User: The target is a DUF721 domain-containing protein from Burkholderiales, and the binder is a nanobody.

Target sequence: MSPARSLSRTYSLEQAAGEAPALAALMDRARRSRHLLEQVLHRIPPGLRPQVQAGPLDDTQWCLLVSNPSAATKLRHLTPLLLQDLSQLDAQVTGIRIKIQSGGR

Starting nanobody: QVQLVESGGGLVQAGGTLKLSCAASGSISSFKSMAWYRQAPGKQRELVASILSDGYEFYADSVKGRFTISKDNAENTLYLRMNSLKPEDTAVYYCKATRRIGRGLVNYWGQGTQVTVSS

Structure prediction before any mutation:
Amino acid sequence: MSPARSLSRTYSLEQAAGEAPALAALMDRARRSRHLLEQVLHRIPPGLRPQVQAGPLDDTQWCLLVSNPSAATKLRHLTPLLLQDLSQLDAQVTGIRIKIQSGGR
Amino acid sequence: QVQLVESGGGLVQAGGTLKLSCAASGSISSFKSMAWYRQAPGKQRELVASILSDGYEFYADSVKGRFTISKDNAENTLYLRMNSLKPEDTAVYYCKATRRIGRGLVNYWGQGTQVTVSS
């Protein structure tokens, strides 16, 4: 089922203005999520790192995306150490959620 | 070793404004994060605001919209601008900085500066 008419980039000035704050907030959360991963990347074994991507950050709940169930299991065991570092950085992350997202590679 | 020295505290009436400074003895561009904490009499020390190395800012709910954290890498100084001060903001305010050394994180704390807000 193809999307309706297209991914047209034609917007009215009012539509573009109304969507800009929401898009800016989404991009800010995405940038923050990537930065958080960079801060704790040293805790993740090098072989696992290519399988881990920064995911959504919603308030204090941070999502990390992994490519397969084995990576999810390995990363889950590291979660307490990641949270300890994030607490020391005052990043206000109190939970990490891991989701499997195939094809992200 | 990094030393942090807070200044700018004092007595102010409710509704007033203060700007706290935290001067670091070394380059603050190397810190992963910096923060302001406060401790009121009989209470535990609590986070007020923090700023990560990418500039992302966090604020406690009780100060959102009233306080602004910022830093100046050239002056090696962290700031907290406090507007619309309330008596419940009365506390000793502490500067905290966090740096990665090896595989670990090390915290540095200042000595604190007193803020007193009268009604």

How does this design sit on the target?

Advisor: The structures and the changes in binding are all computed by a model that assesses predicted interfaces, with nothing measured. Numbering is sequential along each chain, without an antibody scheme.

The nanobody gathers around target Q88, L89 and D90, where a helix runs into a loop. Binder S33 in CDR1, S50 in CDR2, and K96 and T98 in CDR3 hydrogen-bond to the backbone of this stretch. Target D90 also forms a salt bridge with binder K96 and meets framework residues Y37 and L47. Elsewhere, CDR2 lies against helical target residues R32 and H35, CDR1 reaches target Q39, and CDR3 extends to target H42 and R43.

Each step mutates the baseline, meaning the best nanobody so far, and is compared with it.

User: What happens with T98->S, R103->I, G104->D and L105->F together?

Advisor: In CDR3, T98 bonds to the target's Q88 backbone and touches L89, R103 bonds to target H42 and R43, G104 grazes that R43, and L105 rests on target D85, Q88 and L89. The modelled interaction gets weaker. Binder S33 gains a hydrogen bond to target D90, but S98 loses the L89 contact and I103 the H42 bond. Those losses may matter, though no one mutation can be blamed.

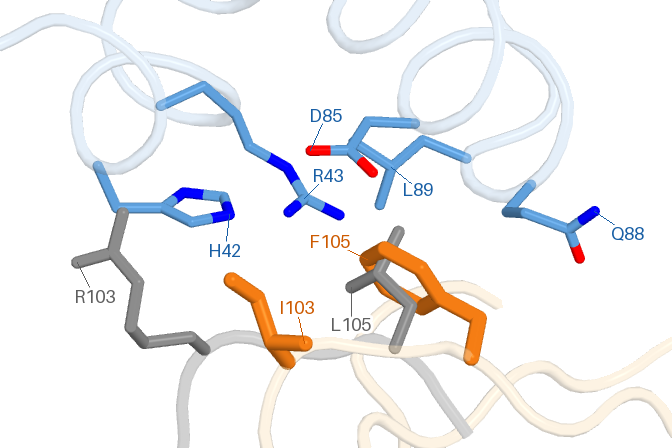
L105->F and R103->I near target H42, R43, Q88 and L89, with old side chains gray, new ones orange and target residues blue. The close-ups each come from a single predicted structure, whose polar contacts are dashed; the text counts only contacts that most of the models share.

User: How about S33->W, A35->R, S50->T and F58->L?

Advisor: S33 and S50 bond to the target backbone at L89 and D90 respectively, A35 in CDR1 skims target D90, and F58 in CDR2 covers target A91 and Q92. This set leaves the modelled interaction far weaker, with no reliable placement of the nanobody. Crowding from tryptophan and arginine is a plausible cause.

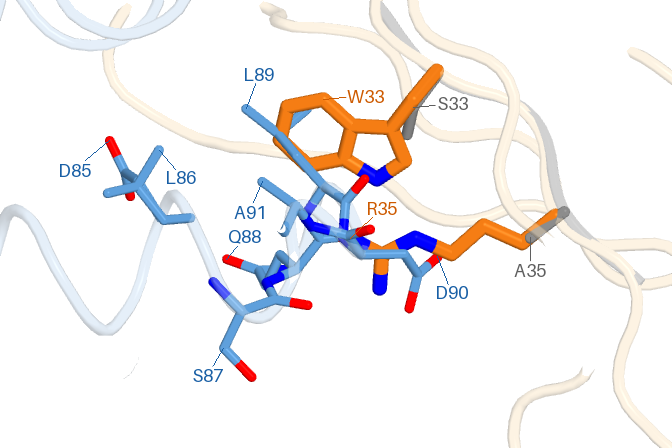
S33->W and A35->R overlaid on the baseline pose, beside target D85 through A91.

User: What does D54->N do alone?

Advisor: D54, in CDR2, leans on target H35. The modelled interaction is essentially unchanged. N54 keeps that contact and adds a hydrogen bond to the histidine, so an extra bond need not bring a predicted gain. The baseline keeps D54.

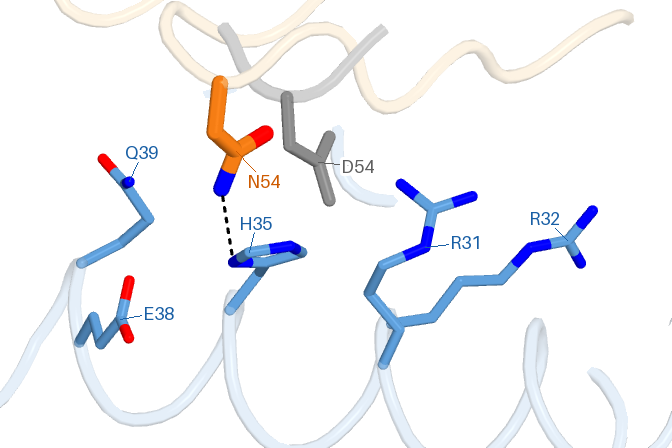
D54->N among target R31, R32, H35, E38 and Q39.

User: And S33->F?

Advisor: S33 sits against target L89 and hydrogen-bonds to its backbone. With phenylalanine, the modelled interaction becomes much weaker, and no dependable pose emerges. The ring lacks a hydroxyl and is probably too large for the space.

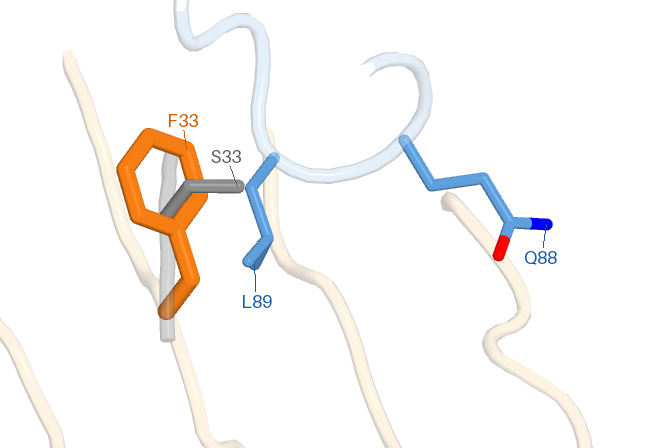
S33->F beside target Q88 and L89.

User: What about S33->L?

Advisor: This replaces the same serine against target L89. Again the modelled interaction is far weaker. The pose is too uncertain for contacts to be read, but a nonaromatic hydrophobic side chain seems no easier to accommodate.

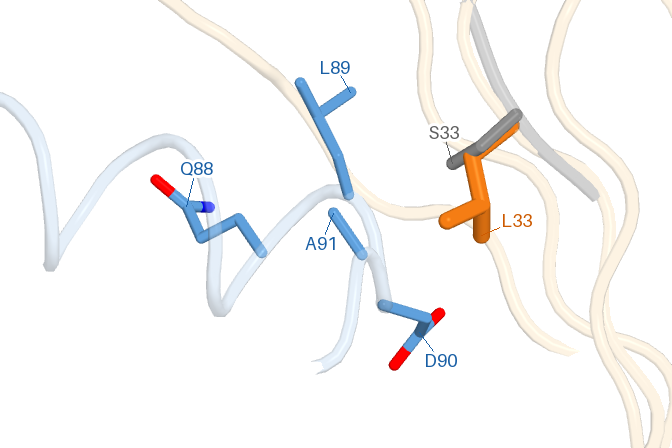
S33->L overlaid on the baseline pose, near target Q88 through A91.

User: And S33->G?

Advisor: Here the side chain that bonds to target L89 disappears altogether. The modelled interaction holds about level. G33 only brushes L89, binder K32 leaves that leucine but gains a bond to the target's Q39 backbone, and binder S50 loses its bond to target D90. This suggests that smallness matters more than the hydroxyl. S33 stays in the baseline.

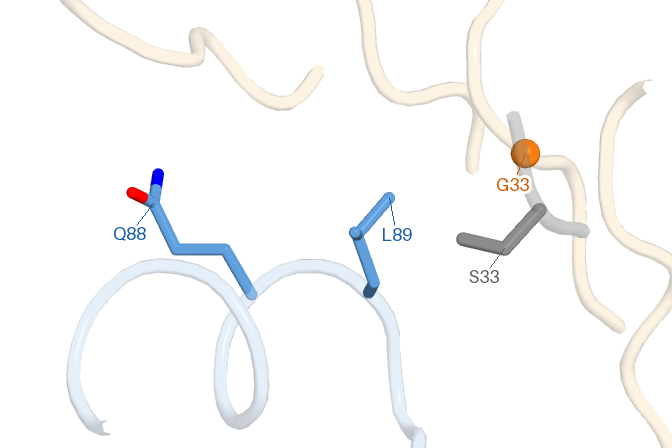
S33->G next to target Q88 and L89.

User: What comes of T98->R?

Advisor: T98 touches target L89 and bonds to the backbone of target Q88. Arginine weakens the modelled interaction sharply, leaving no trustworthy pose. A long, charged side chain probably cannot fit where threonine reaches the backbone at close range.

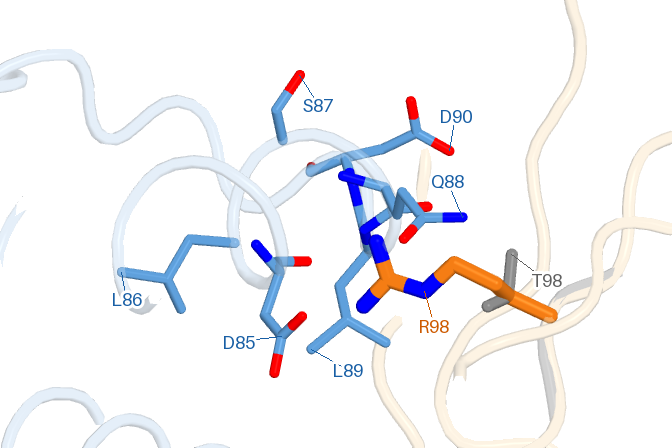
T98->R overlaid on the baseline pose, alongside target D85 through D90.

User: How does S33->T fare?

Advisor: The serine's hydroxyl bonds to the target's L89 backbone, and threonine keeps a hydroxyl while adding a methyl group. The modelled interaction gets far weaker, and the nanobody has no clear placement. Apparently even one branch near the binder's backbone is too much here.

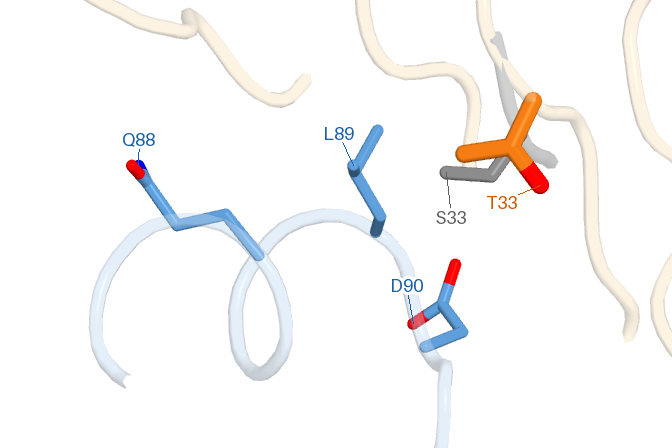
S33->T by target Q88, L89 and D90.

User: Suppose a step combines S33->A, Y56->F, F58->L and R103->K?

Advisor: S33 meets target L89, Y56 in CDR2 lies on target R32, F58 covers target A91 and Q92, and R103 bonds to target H42 and R43. The result is a much weaker modelled interaction without a convincing pose. The contacts do not explain why such modest mutations cost so much, and alanine's share cannot be separated from the rest.

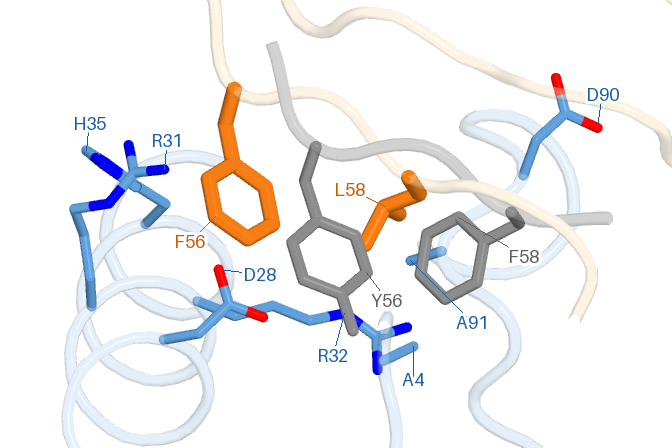
Y56->F and F58->L with target residues including R32, H35, D90 and A91.

User: What about F58->N?

Advisor: F58 lays its ring across target loop residues A91 and Q92. The modelled interaction gets stronger, and this becomes the baseline. N58 still touches Q92 and adds a hydrogen bond to the target's D90 backbone, while binder S50 and L52 now pack against target D90 and A91 respectively. A compact amide probably suits the loop's exposed backbone and lets its neighbours settle closer.

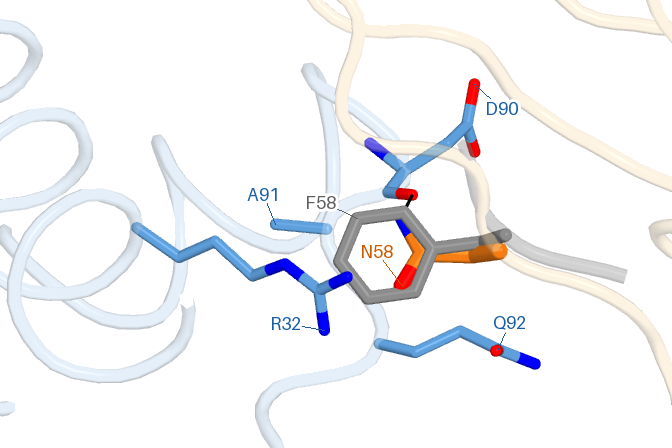
F58->N near target R32, D90, A91 and Q92.

User: With N58 in place, what do S33->Y, S50->N, Y56->R and L105->V do?

Advisor: S33 and S50 hold target L89 and D90, and Y56 meets target R32. L105 covers target D85, Q88 and L89, with a bond from its own backbone to Q88. Together the mutations make the modelled interaction far weaker, and the pose is unresolved. Tyrosine at binder position 33 fits the earlier pattern of apparent crowding, though the others may contribute.

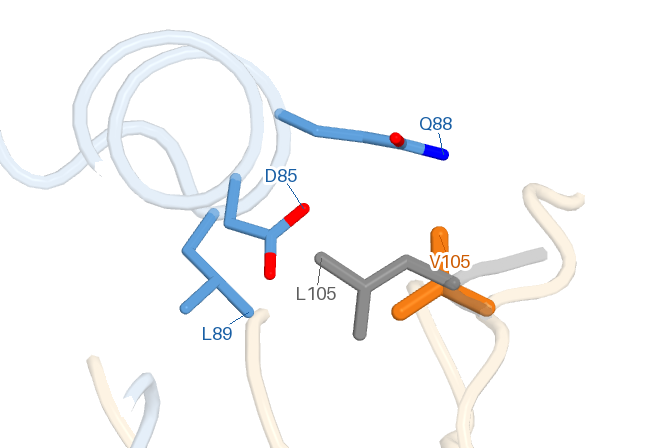
L105->V overlaid on the baseline pose, against target D85, Q88 and L89.

User: And F31->L?

Advisor: F31 is in CDR1 and makes no consistent contact with the target. Little changes in the modelled interaction, so F31 stays. L31 makes no lasting contact either. Binder R100 gains a bond to the target's Q39 backbone, while binder K32 loses its contact with target L89 and R103 its bond to target R43. These indirect shifts may cancel out.

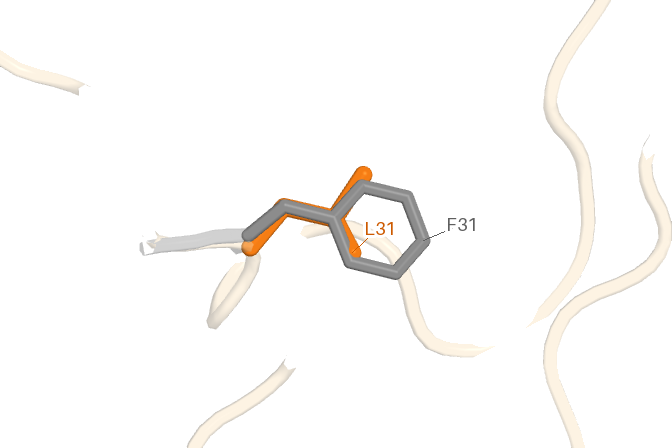
F31->L, with no target residue close enough to be drawn.

User: What is the effect of S50->K?

Advisor: S50 nestles against target D90 and bonds to its backbone. Lysine makes the modelled interaction much weaker. The nanobody adopts a different pose, in which K50 forms a salt bridge with target D28. The original site likely has no room for lysine, however attractive a positive charge near D90 might look.

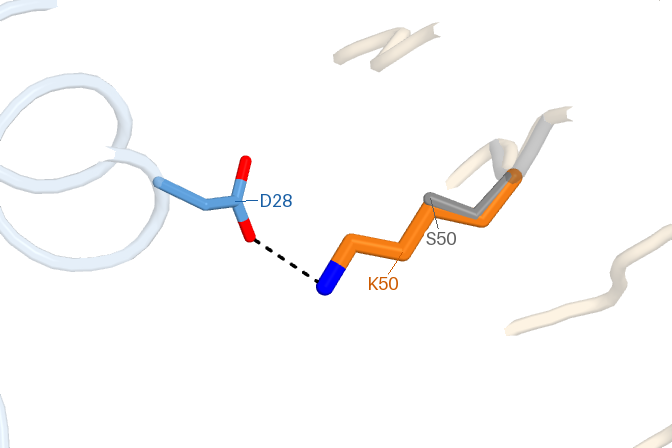
S50->K and target D28, with the baseline nanobody overlaid on the variant's pose.

User: How about R103->Y?

Advisor: R103 bonds through its backbone to target R43, which puts two positive side chains close together. The modelled interaction stays about the same, and the mutation is not kept. Y103 preserves the bond, which needs no particular side chain. Removing the charge repulsion this way seems to offer little.

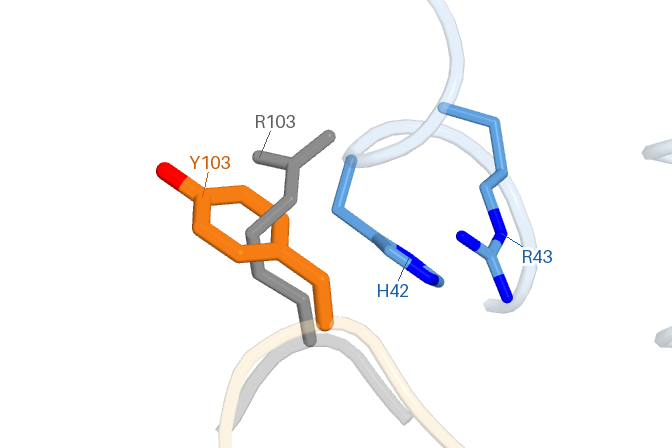
R103->Y beside target H42 and R43.

User: What follows from K32->R, S53->G, R100->H and L105->I?

Advisor: K32 touches target L89, S53 in CDR2 bonds to target H35, R100 in CDR3 rests on target H42, and L105 spans target D85, Q88 and L89. The modelled interaction weakens greatly, and no pose can be trusted. Losing the serine hydroxyl or adding a branch near the backbone at binder position 105 could contribute, but this step isolates neither.

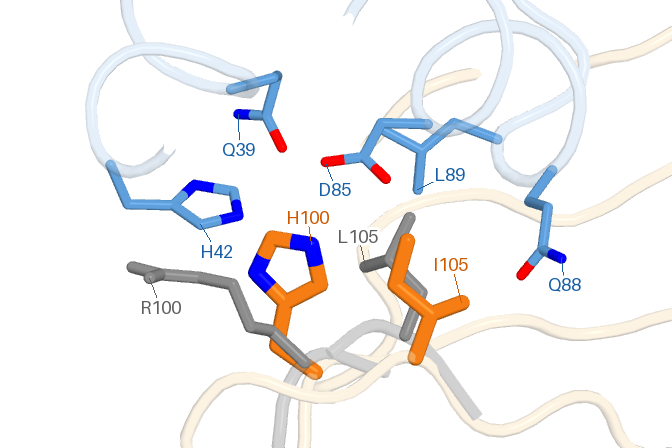
L105->I and R100->H near target Q39, H42, D85, Q88 and L89.

User: And S33->F, S50->Y, K96->H and R100->N?

Advisor: S33, S50 and K96 bond to the target backbone at L89, D90 and Q88 respectively. K96 also pairs with the charge of target D90, and R100 touches target H42. A far weaker modelled interaction results, with the nanobody's position uncertain. S33->F already had that effect alone on the starting design, and a second ring plus the loss of lysine's charge probably adds to the mismatch.

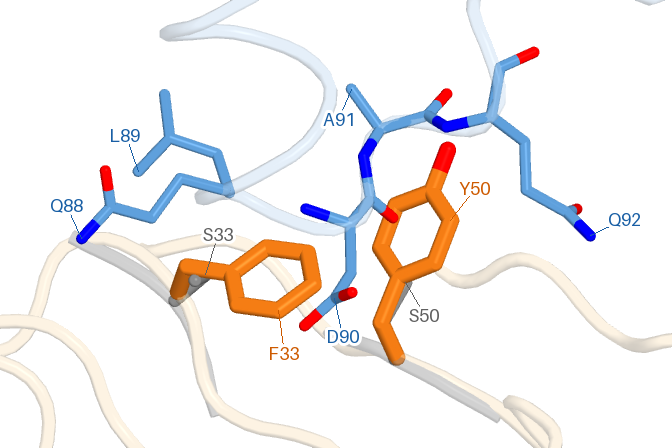
S33->F and S50->Y overlaid on the baseline pose, by target Q88 through Q92.

User: What does S53->F do by itself?

Advisor: S53 hydrogen-bonds to target H35. The modelled interaction comes out weaker. F53 finds no stable contact with the target, so the mutation appears to give up a useful polar bond with no packing in return.

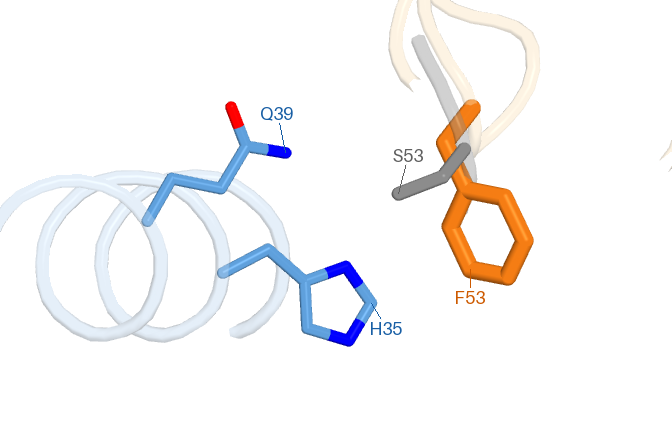
S53->F near target H35 and Q39.

User: What about K32->R, R103->L, V106->Y and N107->S?

Advisor: K32 touches target L89, and R103 makes its backbone bond to target R43. Further along CDR3, V106 grazes target Q88 and N107 hydrogen-bonds to it. The modelled interaction grows stronger, and all four mutations join the baseline.

Binder R32 keeps the L89 contact and both packs against and hydrogen-bonds to target Q39. L103 retains the backbone bond without the like charge, Y106 still only grazes Q88, and S107 keeps the bond to it. Arginine's reach between Q39 and L89 is a plausible explanation, but it is never tested alone and also appears in an earlier combination predicted to be far weaker.

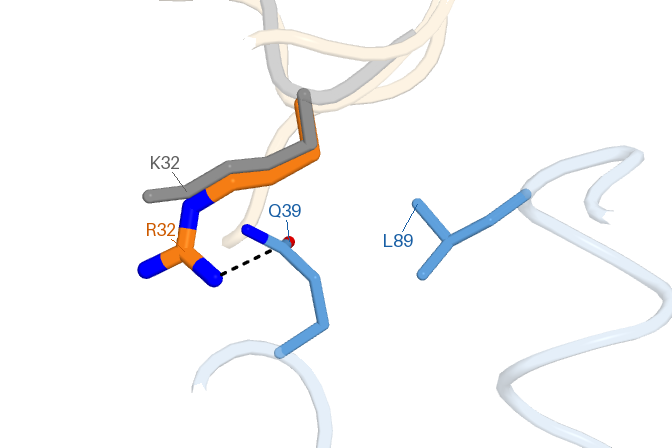
K32->R with target Q39 and L89.

User: From there, what happens with binder R32->N, S33->W, S50->N and Y56->L?

Advisor: Binder R32 spans target Q39 and L89, S33 and S50 hold target L89 and D90, and Y56 lies on the target's own R32. The modelled interaction turns much weaker, with no credible pose, so the baseline stands. Enlarging both serines is a likely cause, and shortening the arginine may also cost contacts.

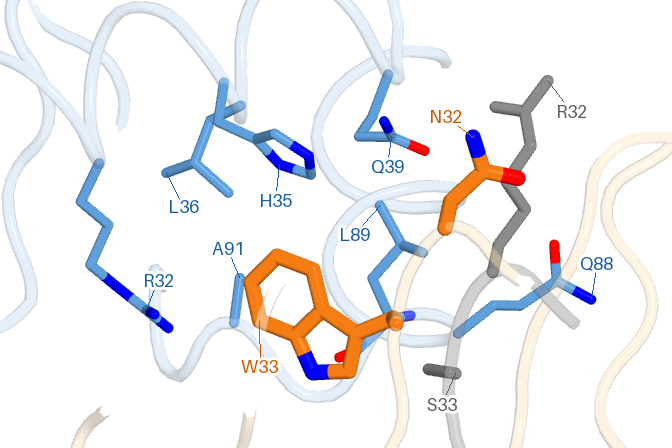
Binder S33->W and R32->N amid target residues including H35, L36, Q39, Q88 and L89.

User: Which design comes out best overall?

Advisor: It is the one carrying F58->N together with K32->R, R103->L, V106->Y and N107->S. Its modelled interaction is far stronger than the starting design's, although confidence in the predicted interface is only moderate.

Its sequence: QVQLVESGGGLVQAGGTLKLSCAASGSISSFRSMAWYRQAPGKQRELVASILSDGYENYADSVKGRFTISKDNAENTLYLRMNSLKPEDTAVYYCKATRRIGLGLYSYWGQGTQVTVSS

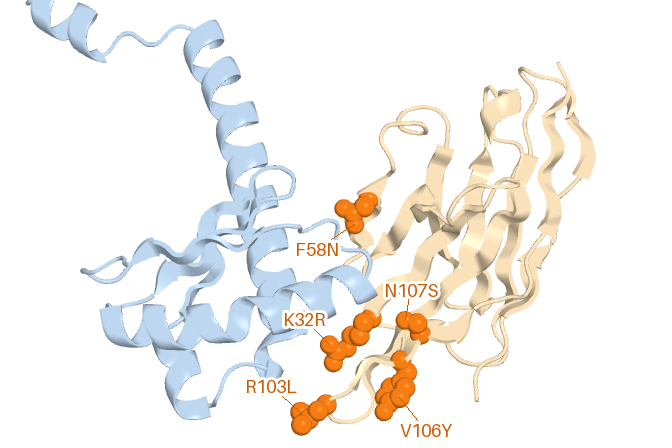
The whole final complex, with the target pale blue, the binder pale orange and side chains that differ from the start as orange spheres.

User: So what does this target want from a binder?

Advisor: The predictions favor close, polar recognition of the target backbone from Q88 to D90, using compact side chains at binder S33, S50, N58 and T98. Binder K96 supplies a positive partner for target D90, Y37 adds a hydrogen bond to it, and L47 and L105 provide hydrophobic packing around this stretch.

At the helical patch, they favor a small hydrogen-bonding residue at binder position 53, facing target H35. The best design also has binder R32 reaching target Q39 and L89, R100 on target H42 and S107 bonding to target Q88, though their individual worth is untested. Binder position 103 bonds through its backbone and appears more tolerant, while positions 31 and 54 each accept the one substitution tried.

Above all, the predictions argue against bulk where the nanobody meets the target's backbone. Binder position 33 tolerates glycine but not even threonine, and long positive side chains at 50 or 98 are strongly disfavored despite the nearby acidic target D90.